Interviewer: The target is a bacterial anti-sigma factor antagonist: MELITEKQSEVVVFKLKGRLDALTAPEFEQKCLKWLETGESRFAVDLGELEYISSAGIRSILLIAKRLKAQDGGLAFSRISGMVEKVFNIAGIYSLFPMCASLDEAAAQLKP

The starting minibinder is: SSDILRRFLEVALESDDFEFKDDQFAAFERYLRLVLREREAASAGGDSGPSAALAEEAREARERLAPAVEALEQ

Co-folded model of the target and the binder:
Amino acid sequence: MELITEKQSEVVVFKLKGRLDALTAPEFEQKCLKWLETGESRFAVDLGELEYISSAGIRSILLIAKRLKAQDGGLAFSRISGMVEKVFNIAGIYSLFPMCASLDEAAAQLKP
Amino acid sequence: SSDILRRFLEVALESDDFEFKDDQFAAFERYLRLVLREREAASAGGDSGPSAALAEEAREARERLAPAVEALEQ
């Protein structure tokens, strides 16, 4: 999995490429926890190049979503499609978080 | 079927005491995996949908997940 993350204005953005599974989820989790430790509480995650997600990837998303909620923040996604979108929909995640066409829209949904 | 998956996530995210421990999330993972297999069999089946064995396995997984949902709702 390739992962790019940076602070953009008032949100932290993540761009994921490849697979979010048991082998790669720890890296995603650690990057998220590091941002949380710095006080960031609003994450926008672009899924446009993510090809696969496993139950371990779902666990990581939910763990992070719960931590963000405890800090009065939130989690939004952009460019979900393909197999990842099907898994999100079947797992019931799709309706729990903002699903946006772009990172800019995801960031806008997270503003207070 | 997928309704209980969404409900598990809702209660888990709202619960102050929930941690994504292996046992409770393992039940969610198992049922999710079986539902995905059922949906693939239904969409790919020219002759028939998912097998009776797959359907029974999915039903059992749902039954194992239900107590976790109920416990978290308290």
């Amino acid at each position: 999995m390739e992962l790019i993350t940076e602070k953009q204005s008032e949100v932290v953005v993540f761009k994921l490429k490849g697979r979010l599974d048991a082998l790669t989820a720890p890296e995603f989790e650690q990057k998220c926890l590091k941002w949380l430790e710095t006080g960031e509480s609003r994450f926008a995650v672009d899924l446009g190049e993510l090809e696969y997600i496993s139950s371990a990837g779902i666990r990581s998303i939910l763990l992070i979503a719960k931590r963000l909620k405890a800090q009065d923040g939130g989690l939004a996604f952009s460019r979900i499609s393909g197999m990842v979108e099907k898994v999100f929909n079947i797992a019931g995640i799709y309706s729990l978080f903002p699903m946006c066409a772009s990172l800019d829209e995801a960031a806008a949904q997270l503003k207070p | 079927s997928s309704d209980i998956l969404r409900r598990f996530l809702e209660v888990a995210l709202e619960s102050d005491d929930f941690e994504f421990k292996d046992d409770q999330f393992a039940a969610f993972e198992r049922y999710l995996r079986l539902v995905l297999r059922e949906r693939e069999a239904a969409s790919a089946g020219g002759d028939s949908g998912p097998s009776a064995a797959l359907a029974e396995e999915a039903r059992e997984a749902r039954e194992r997940l239900a107590p976790a949902v109920e416990a978290l709702e308290q």

Designer: Every structure and binding outcome here is computed, not measured.

Interviewer: Characterise the predicted outcome of L9→F with F25→W. In the binder's first helix, L9 touches target L62, I93 and L96; in its second, F25 touches target R59 and L62.

Designer: Improved binding, making this the running best. Both larger rings reach target I58, and F9 adds F97. They probably bury more hydrophobic surface, though neither substitution is isolated.

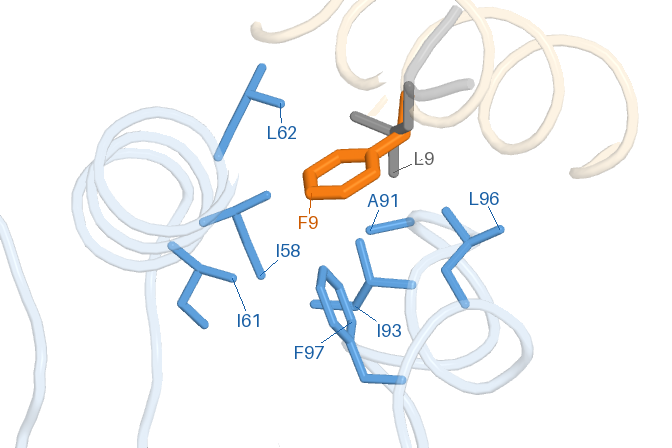
L9→F near target I58, L62, I93 and F97, with old side chains gray, new ones orange and target residues blue. In every panel, a dashed line is a polar contact in that particular model; only those that persist from model to model count as bonds in the text.

Interviewer: If F18→L and L32→I were the only differences, would predicted binding remain the same? Loop residue F18 contacts target L62 and K66; second-helix L32 contacts target S55, I90 and A91.

Designer: No, it would fall sharply, and no reliable complex emerges. Isoleucine's branching near the backbone may fit poorly, but either substitution could be responsible.

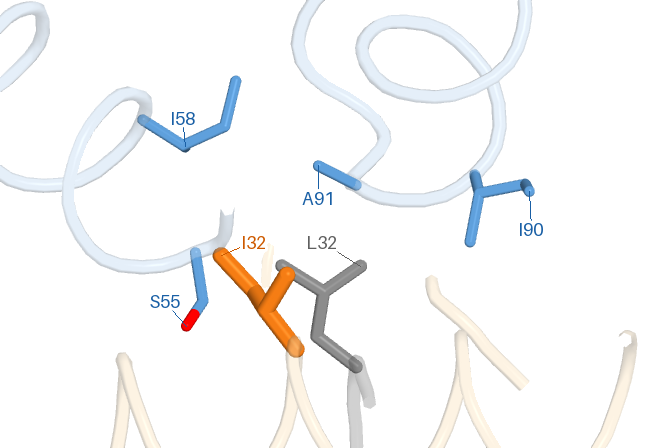
L32→I beside target S55, I58, I90 and A91.

Interviewer: My colleague expects weaker binding from L5→M, F9→L and E29→D. Is that true? First-helix L5 touches target I90 and A91, F9 sits in the I58/L62/I93 patch, and second-helix E29 hydrogen-bonds to target S55.

Designer: No, predicted binding is stronger, and all three carry forward. M5 and D29 keep those partners, L9 trades target L96 and F97 for A91, and binder D22 gains a salt bridge to target R59. The helices may seat better together.

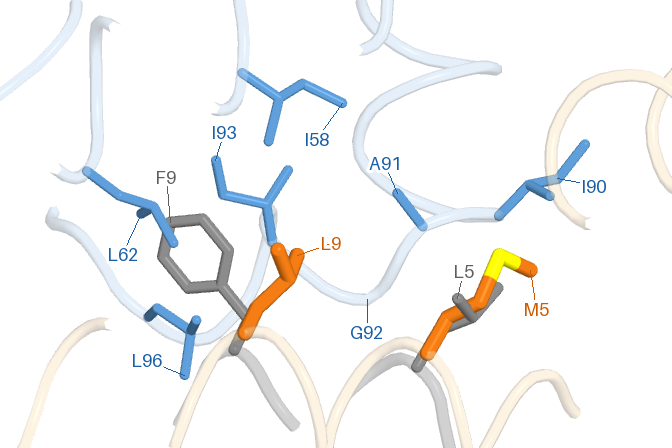
F9→L and L5→M near target L62, I90, A91 and I93.

Interviewer: How do M5→Y, W25→Y and D29→S fare? M5 lies against target I90 and A91, W25 against R59 and L62, and D29 bonds to S55.

Designer: Predicted binding is severely impaired, with no trustworthy placement of the binder. Three contact points change at once, so the cause is unclear.

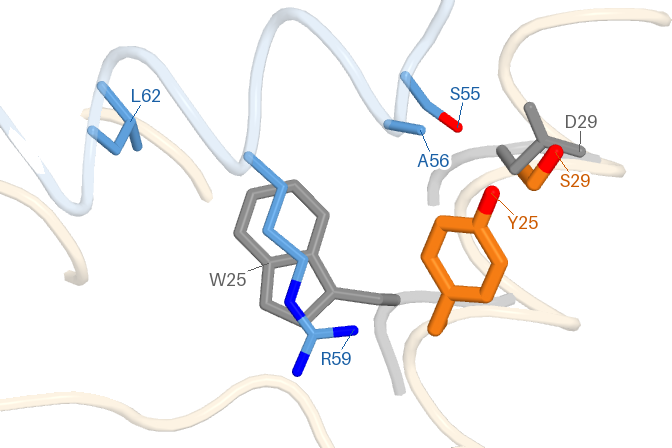
W25→Y and D29→S overlaid on the earlier pose, near target S55, R59 and L62.

Interviewer: Would L9→F with S15→D leave predicted binding unchanged? L9 touches target I58, L62, A91 and I93; loop residue S15 has a backbone hydrogen bond with target K66.

Designer: No, it drops steeply. D15 keeps that bond, but F9 retains only L62 and I93, and binder M5 loses target I90 and A91. Phenylalanine featured in an earlier gain, so I suspect its new surroundings or D15.

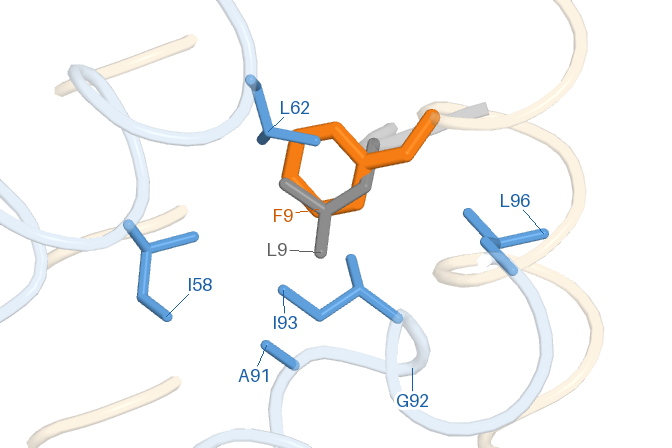
L9→F near target I58, L62, A91 and I93.

Interviewer: Is my colleague right to expect poorer binding from I4→L, A12→Q and F18→E? In the first helix, I4 has no lasting target contact; A12, like loop residue F18, makes a backbone hydrogen bond with target K66.

Designer: No, the model favors this variant, which becomes the running best. L4 stays clear, Q12 keeps the bond, and E18 only grazes target K66 and R67. Binder D17 gains a backbone bond to K66, and F20 settles against target R59 and L62. The loop may sit better, with glutamate suiting its positive surroundings.

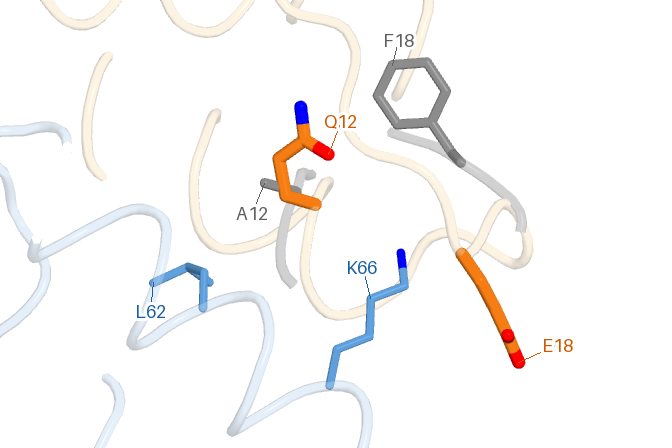
A12→Q and F18→E near target L62 and K66.

Interviewer: Characterise E14→W, S15→Y and W25→S. E14, ending the first helix, brushes target K69; S15 bonds to K66; W25 covers I58, R59 and L62.

Designer: Greatly impaired binding is predicted, and the binder shifts. W14 and Y15 find no stable partner, while S25 just grazes target S55. Losing the large ring plausibly strips away central packing.

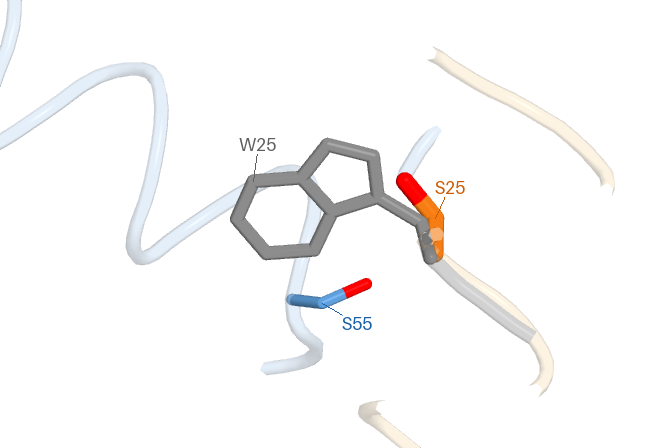
W25→S near target S55, with the old binder overlaid on the new pose.

Interviewer: Would predicted binding stay the same with S2→D, E10→R and R39→A? N-terminal S2 and second-helix R39 touch target I90; first-helix E10 touches target L96.

Designer: Yes, roughly, so the running best stands. D2 loses contact, A39 nearly does, and R10 still meets L96. These contacts appear peripheral.

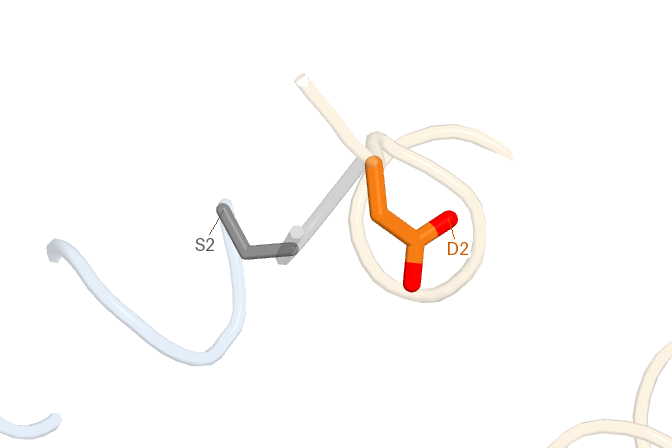
S2→D, with the old binder overlaid on the new pose.

Interviewer: My colleague expects S1→G with D17→E to weaken binding. Your opinion? S1 has no consistent partner; loop residue D17 has its backbone bond with target K66.

Designer: No, predicted binding is comparable. G1 remains free and E17 keeps the bond, which probably depends little on side-chain length.

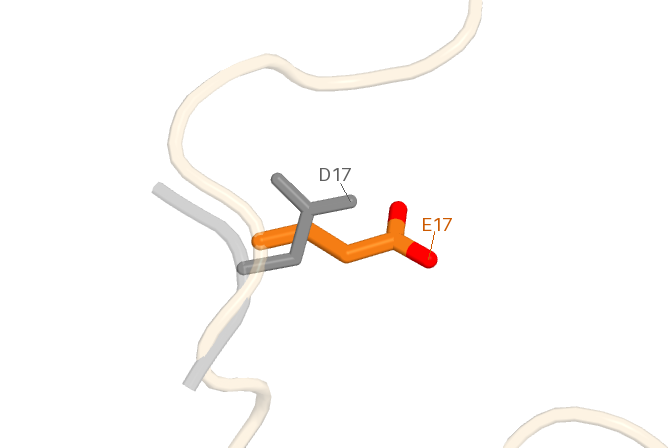
D17→E in the binder.

Interviewer: What is predicted for Q12→R, F20→H and E38→Q? Q12 bonds to target K66, loop residue F20 lies across target R59, L62, L63 and K66, and second-helix E38 has no regular partner.

Designer: Impaired binding. R12 merely skims L62 and K66, H20 and Q38 hold no contact, and binder D17 loses its bond. Histidine may be too polar for those leucines, and arginine may repel K66.

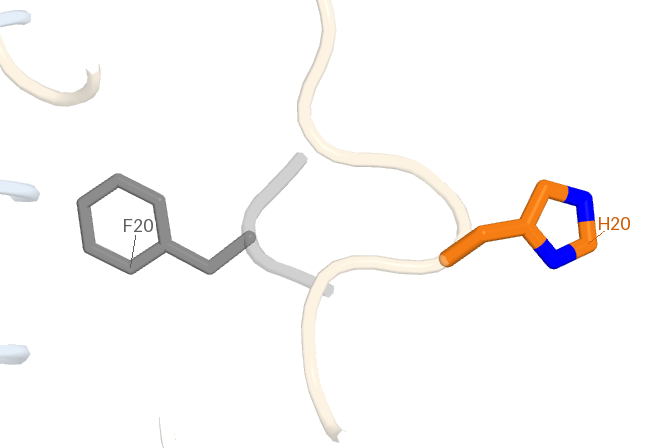
F20→H, with the old binder overlaid on the new pose.

Interviewer: With only D17→H, D29→N and R39→I, would predicted binding hold? The original residues meet target K66, S55 and I90, respectively.

Designer: No, it would decrease. All three keep their partners, though binder L32 loses target S55. The contacts hardly explain it; removing two negative charges facing a positive surface might.

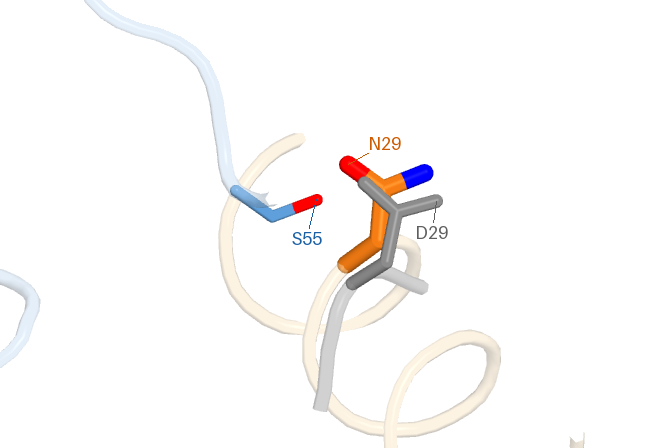
D29→N beside target S55.

Interviewer: Would E40→N with A58→V bind more poorly, as my colleague suspects? These binder residues, in the second and third helices, have no persistent target contacts.

Designer: No, the prediction is similar. Neither replacement engages the target, probably because both lie outside the interface.

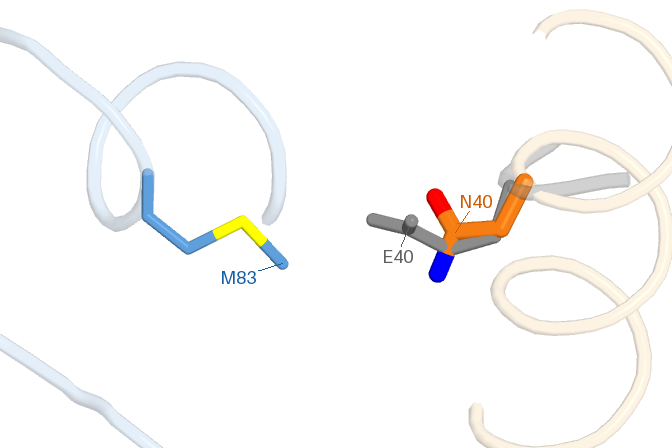
E40→N near target M83.

Interviewer: Characterise E10→R, E14→L and F20→M. E10 touches target L96, E14 brushes K69, and F20 spans R59, L62, L63 and K66.

Designer: Essentially unchanged predicted binding. R10 and L14 keep those contacts. M20 retains all but K66 and adds a backbone hydrogen bond with R59, suggesting that a flexible hydrophobic chain can replace the ring.

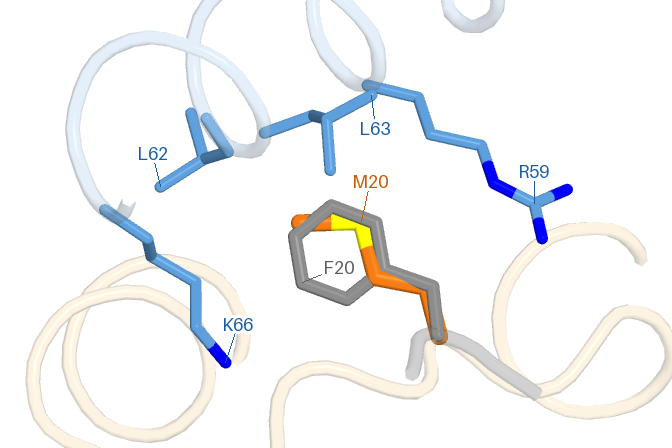
F20→M against target R59, L62, L63 and K66.

Interviewer: Would D17→E and A44→R leave predicted binding the same? D17 bonds to target K66; second-helix A44 has no steady partner.

Designer: Yes, about the same. E17 preserves both charge and bond, and R44 stays out of contact.

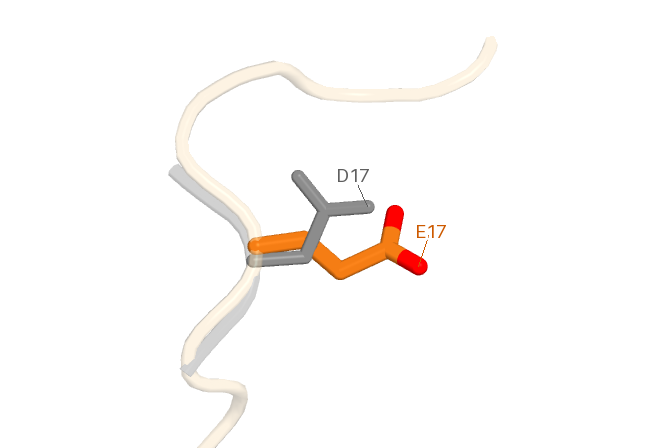
The binder's D17→E substitution.

Interviewer: My colleague expects poorer binding from Q12→M, S15→W and V35→A. Do you agree? Q12 and S15 make backbone bonds with target K66; second-helix V35 touches target I90.

Designer: Yes, predicted binding is much poorer. Both bonds survive, but A35 scarcely reaches I90. Lost packing may matter, or the loop may need serine: each variant replacing S15 so far falls sharply, though always alongside other substitutions.

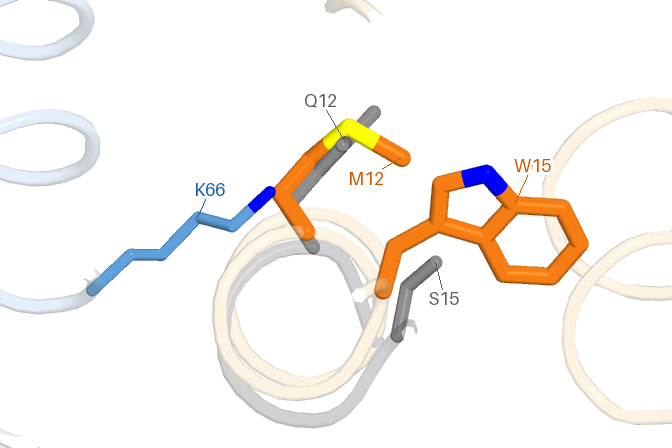
S15→W and Q12→M near target K66.

Interviewer: Characterise D17→E with L36→V. D17 bonds to target K66; second-helix L36 contacts target V87 and I90.

Designer: Predicted binding hardly moves. E17 keeps its bond, and the shorter V36 loses V87 but holds I90. Binder L32 also gains I90, perhaps compensating.

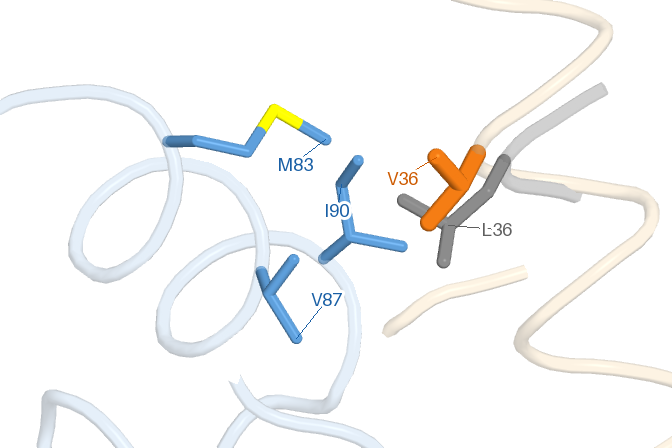
L36→V near target M83, V87 and I90.

Interviewer: Which design is best overall?

Designer: The one combining I4→L, L5→M, A12→Q, F18→E, F25→W and E29→D, with a confident modelled interface and far better predicted binding than the start: SSDLMRRFLEVQLESDDEEFKDDQWAAFDRYLRLVLREREAASAGGDSGPSAALAEEAREARERLAPAVEALEQ

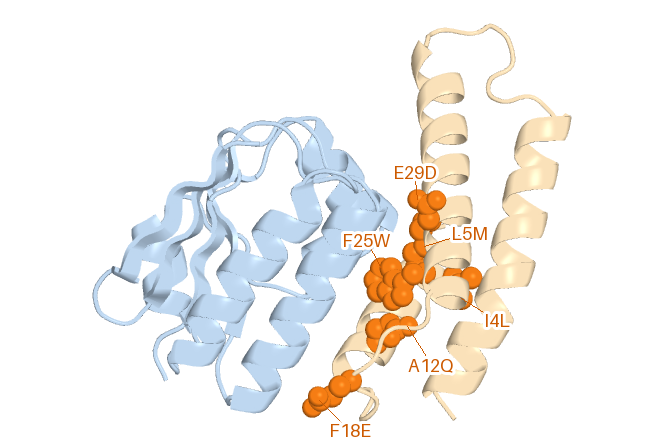
The final complex, target pale blue and binder pale orange, with side chains differing from the start as orange spheres.

Interviewer: What does this target want from a binder?

Designer: The predictions favor hydrophobic cover for two patches. Binder L9, W25 and phenylalanine or methionine at 20 surround target L62, while M5, L32, V35 and L36 cover the region around target I90 and A91. Around these, they favor D22 pairing with target R59, D29 bonding to target S55, and backbone bonds to target K66 from Q12, S15 and an acidic residue at 17.

Variants that replace S15, shrink W25 or V35, put isoleucine at 32 or histidine at 20, or neutralise D17 and D29 all do worse in the model. Those substitutions are best avoided, although each comes with others and none is individually proven harmful.